Redesigning an antibody against a nuclear transport factor 2 family protein

The target is a nuclear transport factor 2 family protein from Burkholderiaceae: MEDHLLILHLLQDYLDALHKGDATSLSEVFDADAAVIGMVRGEAVHKPVATYLDGVANRKSPQALGEPYRMQILSVQVVGHIASANVHVPLLGNNYYNFLSLRKRDGRWWIVNKLYAHVDT

The starting antibody Fv, with its heavy and light chains each numbered sequentially, is: VH: EVQLLESGGGLVQPGGSLRLSCAVSGITVNNLSINWVRQAPGKGLEWIGIIASEELIGYATWAKGRFTISRDNSKNTVYLQMNSLRAEDTAVYYCARLRLGRQYGLALTLWGQGTLVTVSS VL: DIQMTQSPSSVSASVGDRVTITCQSSPSIDSNALSWYQQKPGKAPKLLIYEASTLQSGVPSRFSGSGSGTDFTLTISSLQPEDFATYYCGGFDRKRIPFTFGGGTKVEIK

Predicted starting complex, target first:
């Protein structure tokens, strides 16, 4: 129960930071060695989280563009010190889904992998 | 920005039931951990319970069995169902958002203005 | 559930005075689980301090918090007229999910 609550709040912080384009806050929920892997309109993506965070910092955020907040946490499953989460991230003209892998380290949860795709509607 | 607005308070007879609403604007409700807190006239604050997800709902020991928290994502609203009401349930009822701090502490960061429930014959 | 015992129940002080409010938890709690709230008459509470000692954005620096384990303190270093309010501590036990408030301290300006 405690871990599930902590992960839900970590995910709330993750989604808030995406909406605001707050790369500093995003960096605080990702493991430094995390990978961002995905498929965006036919293009494969595989980058370190540091490169991903630079991209967030150098773009206009959904909040700055006046986009409504429509992101949702879909599910969280926790098994001991590992977890997975599914989130829906419609932003900046894309219908993203994220499959996040998380690990607990020293009493704190970290995103260690973001697997994502744009899904046509 | 993010706002919480309680409604549904009013006069109810002892033994009756009442459902309160906490309408959320500025963010998707399923990305929040929403708490109910009450305050009897001239008294202190009393925590009732929390909904963080459909799978994570918790209550104060005194509230279990009579009070039920639920959420309707399509209406962006959290509910407090109160049954078998008694005179001592007369209070202002607040909803409040729980957030995680940098040291992984939890606090009630945003409050609604409250709705009055009066239980009287 | 956690028990939070808050003292004093009220204090009367002059503008410029140092005011100290204490909160004791039973059982002990992590410092990061303790928060302080201000409530003015007819208004909803607002968060002042979270994680025992971290000021919420927009809260004046005359407010400070300290403590750990079972004993926590809120200090107003130089009381101002707008600080007339009731103050509550709150504790959240992540392991058991209950949140508990102290009984409150009413601060009155002489």
């Amino acid at each position: 129960m405690e871990d599930h609550l902590l992960i839900l709040h970590l995910l709330q912080d993750y989604l808030d930071a995406l909406h605001k384009g707050d790369a500093t806050s995003l960096s605080e929920v990702f493991d430094a060695d995390a990978a961002v892997i995905g498929m965006v309109r036919g293009e494969a993506v595989h980058k370190p989280v540091a490169t991903y965070l630079d991209g967030v910092a150098n773009r206009k955020s959904p909040q700055a563009l006046g986009e409504p907040y429509r992101m949702q946490i879909l599910s969280v499953q926790v098994v001991g010190h590992i977890a997975s989460a599914n989130v829906h991230v419609p932003l900046l003209g894309n219908n993203y889904y994220n499959f996040l892998s998380l690990r607990k380290r020293d009493g704190r949860w970290w995103i260690v992998n973001k697997l994502y795709a744009h899904v046509d509607t | 920005e993010v706002q919480l607005l309680e409604s549904g308070g009013g006069l109810v007879q002892p033994g009756g039931s009442l459902r309160l609403s906490c309408a959320v604007s500025g963010i998707t409700v399923n990305n929040l951990s929403i708490n109910w807190v009450r305050q009897a006239p001239g008294k202190g604050l009393e925590w009732i319970g929390i909904i963080a997800s459909e799978e994570l709902i918790g209550y104060a020991t005194w509230a279990k069995g009579r009070f039920t928290i639920s959420r309707d994502n399509s209406k962006n609203t959290v509910y407090l169902q109160m049954n078998s009401l008694r005179a001592e349930d007369t209070a202002v009822y607040y909803c409040a958002r729980l957030r995680l701090g940098r040291q992984y502490g939890l606090a009630l960061t945003l409050w609604g203005q409250g709705t009055l429930v009066t239980v009287s014959s | 559930d956690i028990q939070m015992t808050q003292s004093p129940s009220s204090v009367s002080a002059s503008v410029g005075d140092r005011v100290t409010i204490t909160c004791q938890s039973s059982p002990s709690i992590d410092s990061n689980a303790l928060s302080w709230y201000q409530q003015k008459p007819g208004k909803a509470p607002k968060l002042l301090i979270y994680e025992a000692s971290t000021l919420q954005s927009g809260v004046p620096s005359r407010f400070s918090g300290s403590g750990s384990g079972t004993d926590f303190t809120l200090t107003i270093s130089s009381l101002q007229p707008e600080d007339f309010a009731t103050y509550y501590c709150g504790g959240f036990d992540r392991k058991r999910i209950p949140f508990t408030f102290g009984g409150g301290t009413k601060v009155e300006i002489k």

Every structure and every effect on binding described here is a computed prediction, not a measurement.

The first variant swaps T to F at heavy position 28 and Q to E at heavy position 103. Heavy T28 hydrogen-bonds to the target's M71 backbone and rests against its Q72, while heavy Q103 has no lasting contact. Is this bad news for binding? No, the prediction is good news, and the variant becomes the baseline, the design that the next swaps build on. Heavy F28 lies against target R70 and Q72, and heavy E103 stays free. The broad ring may outweigh the lost hydrogen bond, though neither swap is tested alone.

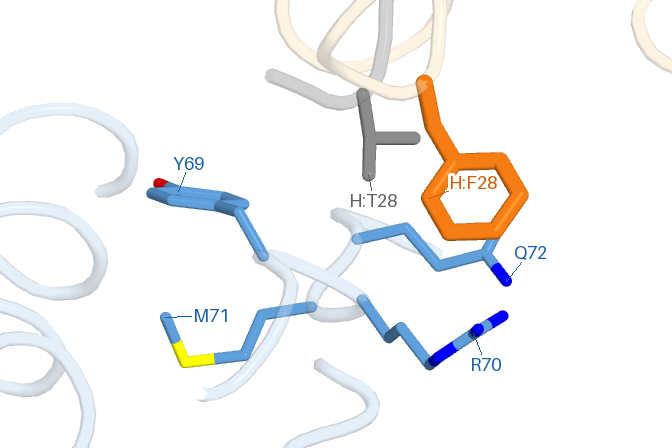
T to F at heavy position 28, with the old side chain gray, the new one orange and target Y69, R70, M71 and Q72 blue. Throughout, dashed lines are the polar contacts of just the one model drawn; the text follows the consensus of the predictions, so the two can differ.

Are G to H at heavy position 101 and R to N at light position 96 neutral, given that neither old residue steadily touches the target? No, they are predicted to be beneficial, and both join the baseline. The new residues have no steady partners either, so the contacts do not explain the gain.

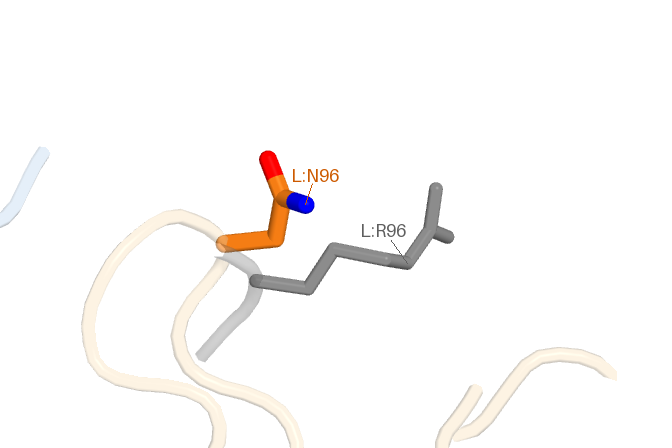
R to N at light position 96, with no target residue near enough to draw.

Light R94 leans on target E2. Would R to I at light position 94 be expected to raise or lower binding? Raise it, most likely, and the swap is kept. Light I94 still meets target E2 and adds target L6, while heavy H101 settles against target D13. A compact nonpolar side chain probably suits the leucine on this target helix.

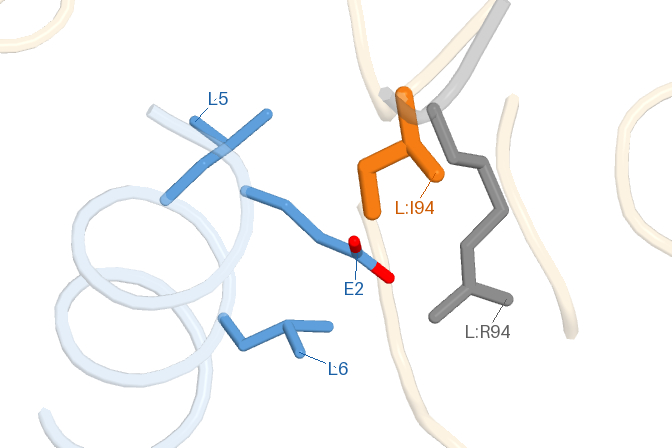
R to I at light position 94, beside target E2, L5 and L6.

Heavy L32 only grazes target Q12, whereas heavy L100 sits against target L6 and H9 and bonds to that histidine through its backbone. Which way does binding move with L to E at heavy position 32 and L to I at heavy position 100? Sharply downward in the prediction, so the baseline stands. Heavy I100 touches target L5 and H9, and heavy E32 still grazes Q12. Heavy I27 and S33 lose contacts with target Y69 and H9, suggesting that the new charge may disturb their loop.

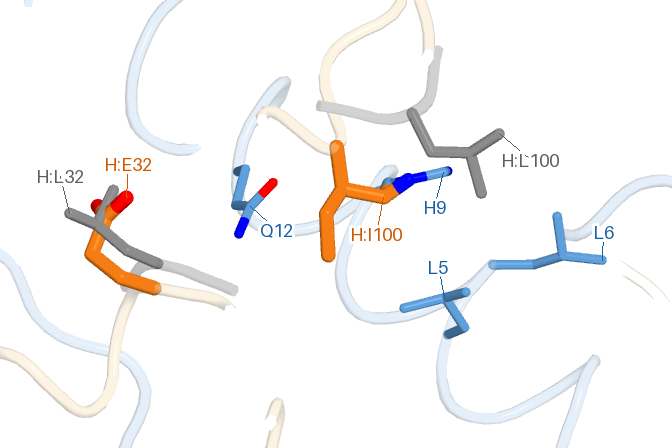
L to I at heavy position 100 and L to E at heavy position 32, with target L5, L6, H9 and Q12.

Does L to Q at heavy position 100 alone, replacing that same neighbor of target L6 and H9, make the antibody bind better? No, it is predicted to bind worse, and leucine stays. Heavy Q100 still lies against target H9 but loses the backbone bond and the L6 contact. A polar amide is probably a poorer match for this leucine-rich stretch.

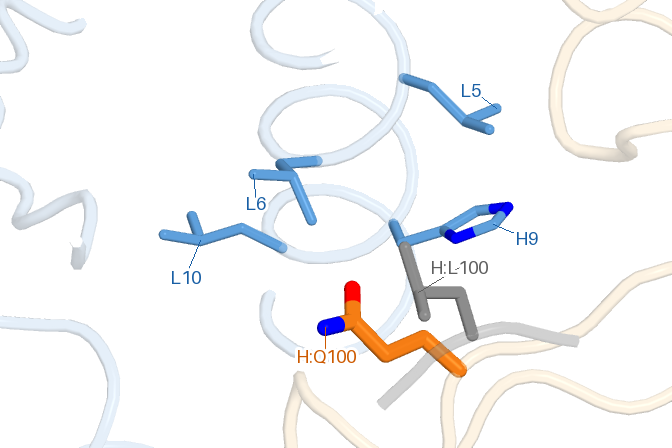
L to Q at heavy position 100, near target L5, L6, H9 and L10.

Heavy R97 hydrogen-bonds to target Q12. Heavy R102 lies against target R108, despite their like charges, and bonds to the target's W109 backbone. Might R to T at heavy position 97 with R to D at heavy position 102 be bad news? Yes, predicted binding falls steeply, and both are dropped. Heavy T97 has no steady partner, and heavy D102 sits near target D13. Lost hydrogen bonds and repulsion between the two acids could both contribute.

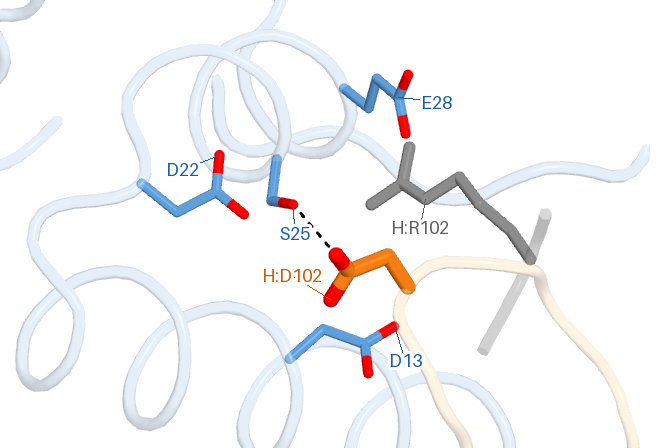
R to D at heavy position 102, with the old binder laid onto the new pose near target D13, D22, S25 and E28.

Beside heavy R97 and its bond to target Q12, heavy L98 just brushes target L5 and H9. Is R to D at heavy position 97 with L to K at heavy position 98 a neutral change? No, it is predicted to be severely detrimental and is discarded. The antibody can no longer be placed reliably on the target, so there are no new contacts to explain why.

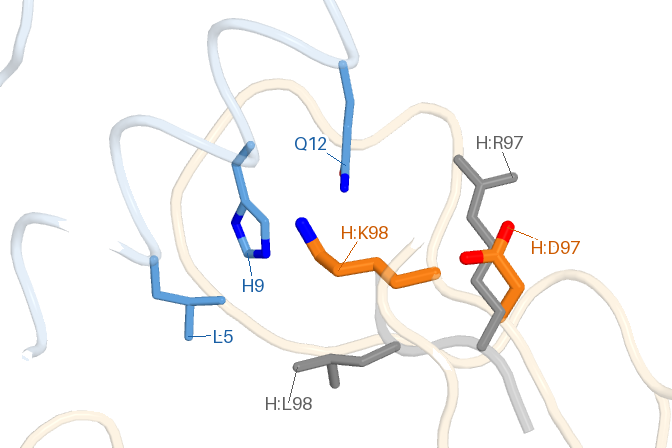
L to K at heavy position 98 and R to D at heavy position 97, with target L5, H9 and Q12.

Would R to G at heavy position 102, the residue that meets target R108 and W109, be expected to raise or lower binding? Lower it, most likely, so arginine remains. The glycine holds no steady contact, heavy H101 lets go of target D13, and light I94 leaves target E2. The long arginine seems to anchor its loop, which glycine may leave too flexible.

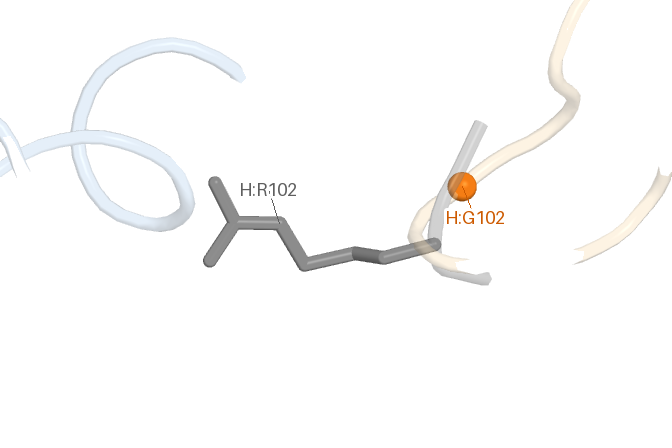
R to G at heavy position 102, with the old binder laid onto the new pose and no target residue near enough to draw.

Heavy G58 has no regular partner, and light F92 rests on target L5. Where does binding go with G to N at heavy position 58 and F to L at light position 92? Nowhere much: the prediction stays about flat, and the baseline is unchanged. Heavy N58 skims target M1, light L92 loses L5, and heavy H101 parts from target D13. These contacts may matter little, or the swaps may offset each other.

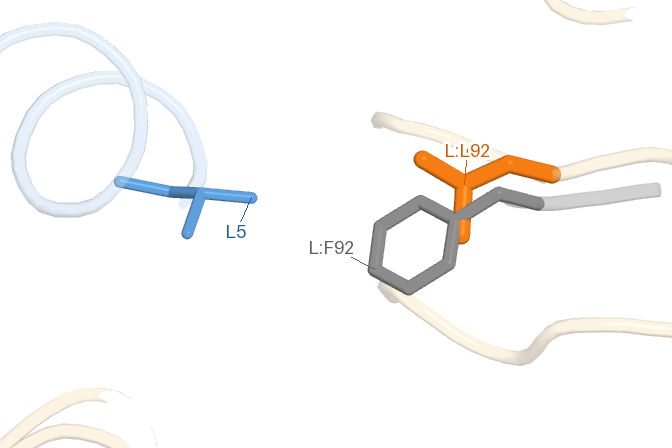
F to L at light position 92, beside target L5.

Heavy I27 nestles against target Y69, and heavy R102 against target R108. Does I to F at heavy position 27, paired with R to G at heavy position 102, improve binding? No, modelled binding is far worse, and neither is kept. Heavy F27 still meets target Y69, while heavy G102 only brushes target D13. The drop exceeds that of the glycine alone, hinting that the bulkier ring adds a cost.

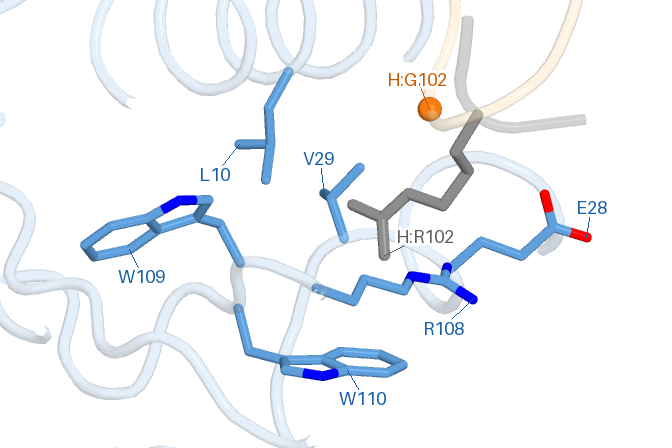
R to G at heavy position 102, with target residues including E28, R108 and W109.

Heavy N31 hydrogen-bonds to target Q12 and the backbone of target M71 and I73, while heavy R99 forms salt bridges with target D13 and D16. May we ask whether N to F at heavy position 31 with R to M at heavy position 99 is bad news? Yes, the prediction is very bad news, and the baseline holds. No trustworthy arrangement of the complex emerges. Nonpolar side chains cannot supply such hydrogen bonds or salt bridges, a plausible cause, though their shares cannot be separated.

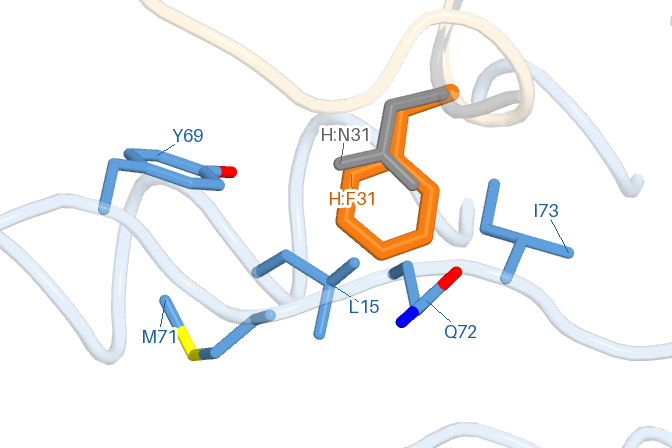
N to F at heavy position 31, with the variant laid onto the earlier pose near target L15, Y69, M71, Q72 and I73.

Heavy I27 touches target Y69, and heavy S33 hydrogen-bonds to target H9. Are I to L at heavy position 27 and S to D at heavy position 33 neutral for binding? No, they are computed to be strongly detrimental and are set aside. Both new residues keep those partners, and heavy D33 also presses against the histidine, so the contacts leave this loss unexplained.

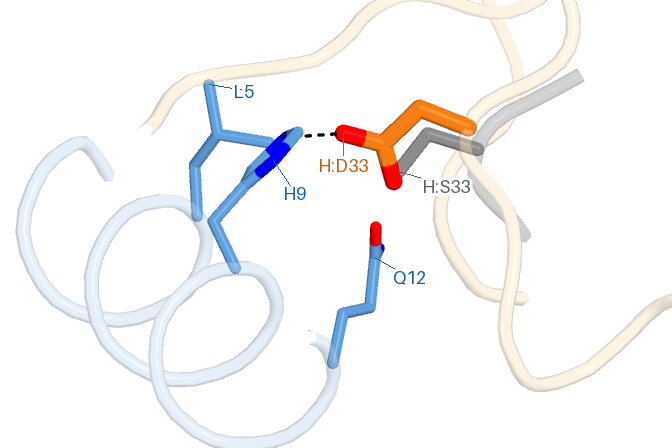
S to D at heavy position 33, near target L5, H9 and Q12.

Heavy R97 bonds to target Q12, and heavy L98 lightly touches target L5 and H9. Should R to S at heavy position 97 with L to F at heavy position 98 raise or lower predicted binding? Lower it, by a wide margin, so neither is adopted. Neither new residue holds a contact, and heavy R99 loses its salt bridge to target D13. The original pair may help position the loop.

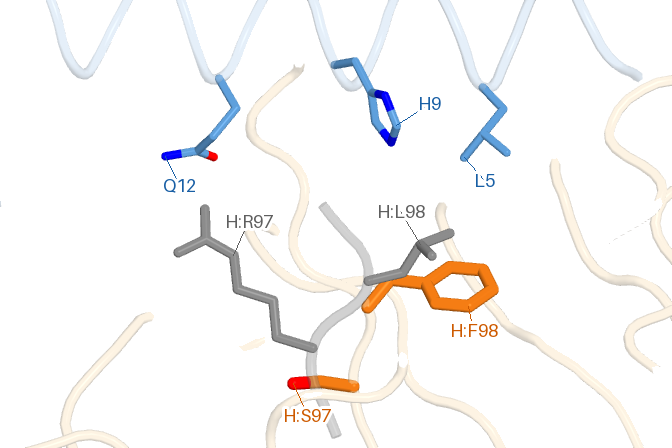
L to F at heavy position 98 and R to S at heavy position 97, with target L5, H9 and Q12.

Heavy L98 skims target L5 and H9, while heavy L100 rests on target L6 and H9. Which direction does binding take with L to A at heavy position 98 and L to F at heavy position 100? Downward, as modelled, and both leucines stay. Heavy A98 has no steady partner, and heavy F100 keeps target H9 but trades L6 for L5. Shrinking one side chain and enlarging the other may shift the loop, since heavy H101 also loses target D13.

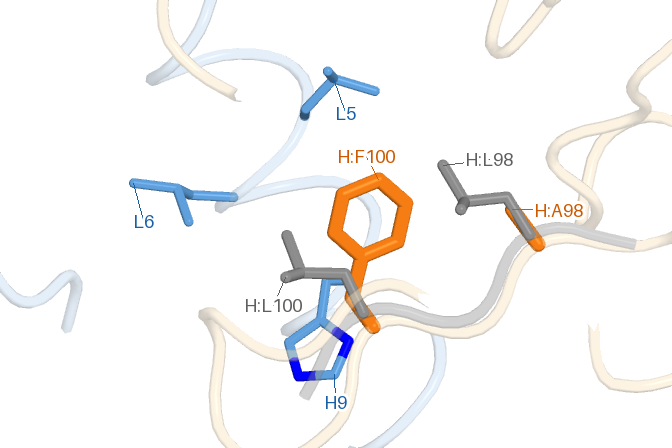
L to F at heavy position 100 and L to A at heavy position 98, with target L5, L6 and H9.

Neither heavy Y104 nor heavy G105 steadily touches the target. Do Y to R at heavy position 104 and G to H at heavy position 105 make the antibody bind better? Yes, predicted binding goes up, and this becomes the baseline. The new residues also lack steady contacts, but heavy R99 gains hydrogen bonds to target H9 and Q12, while heavy L100 loses its backbone bond. The benefit is probably indirect, through the shape of the loop.

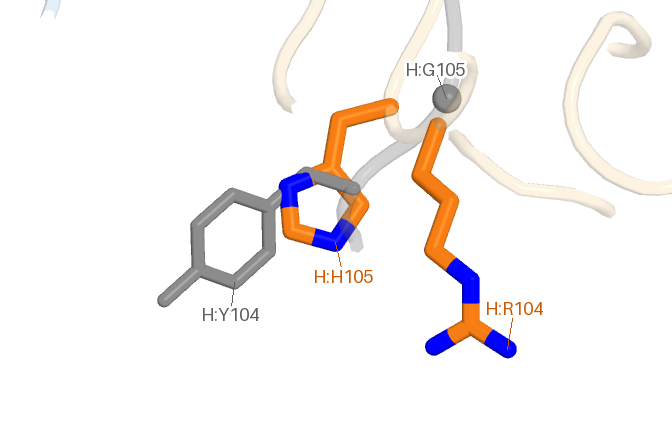
Y to R at heavy position 104 and G to H at heavy position 105, with no target residue near enough to draw.

Heavy F28 covers target R70 and Q72, and heavy L100 now rests on target H9 alone. Would F to W at heavy position 28 with L to M at heavy position 100 be bad news? No, it is predicted to be neither good nor bad, and the baseline stays. Heavy W28 adds a hydrogen bond to the target's R70 backbone, and heavy M100 also reaches target L5 and L6. Extra contacts apparently need not mean a better fit.

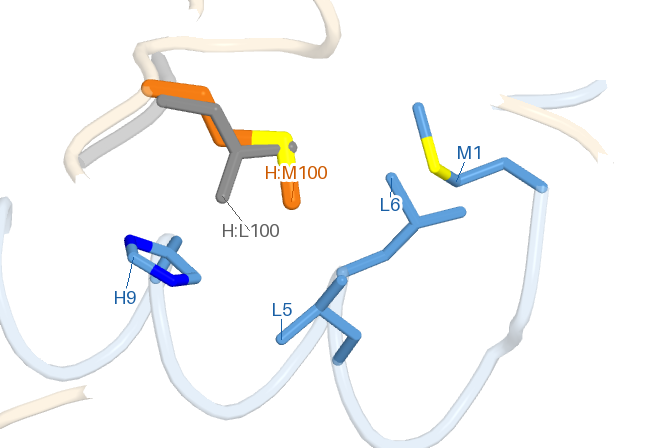
L to M at heavy position 100, near target M1, L5, L6 and H9.

The best design overall carries heavy F28, H101, E103, R104 and H105 with light I94 and N96. Its interface is confidently modelled, and it is predicted to bind far better than the start: VH: EVQLLESGGGLVQPGGSLRLSCAVSGIFVNNLSINWVRQAPGKGLEWIGIIASEELIGYATWAKGRFTISRDNSKNTVYLQMNSLRAEDTAVYYCARLRLHRERHLALTLWGQGTLVTVSS VL: DIQMTQSPSSVSASVGDRVTITCQSSPSIDSNALSWYQQKPGKAPKLLIYEASTLQSGVPSRFSGSGSGTDFTLTISSLQPEDFATYYCGGFDIKNIPFTFGGGTKVEIK

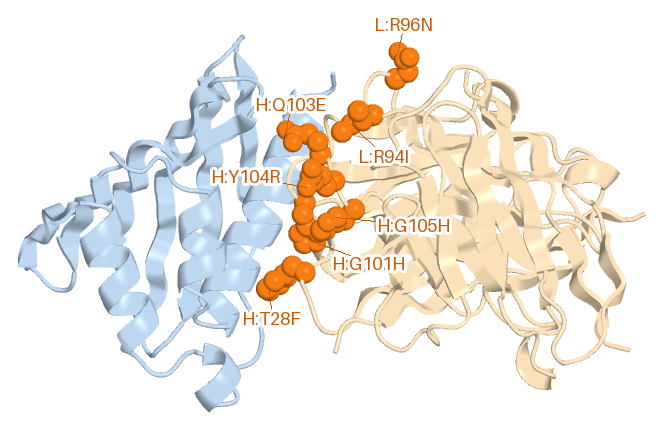
The whole final complex, with the target pale blue, the binder pale orange and the side chains that differ from the start as orange spheres.

The predictions favor a polar center facing the target helix that bears H9, Q12, D13 and D16. Heavy R97 and R99 supply hydrogen bonds, with R99 also pairing with the acids, and heavy S33 and H101 bond alongside them. Heavy N30, N31 and R102 reach the target's backbone, and the arginine's value shows in a single swap.

Around this center, the predictions favor nonpolar side chains: isoleucine at light position 94 against target L6, isoleucine at heavy position 27 against target Y69, leucine or perhaps methionine at heavy position 100, and probably an aromatic ring at heavy position 28. They disfavor glutamine at heavy position 100 and glycine at heavy position 102. Variants that replace heavy N31, R97, L98 or R99, or put acids at heavy positions 32 or 33, also fare poorly, although those swaps are seen only in pairs.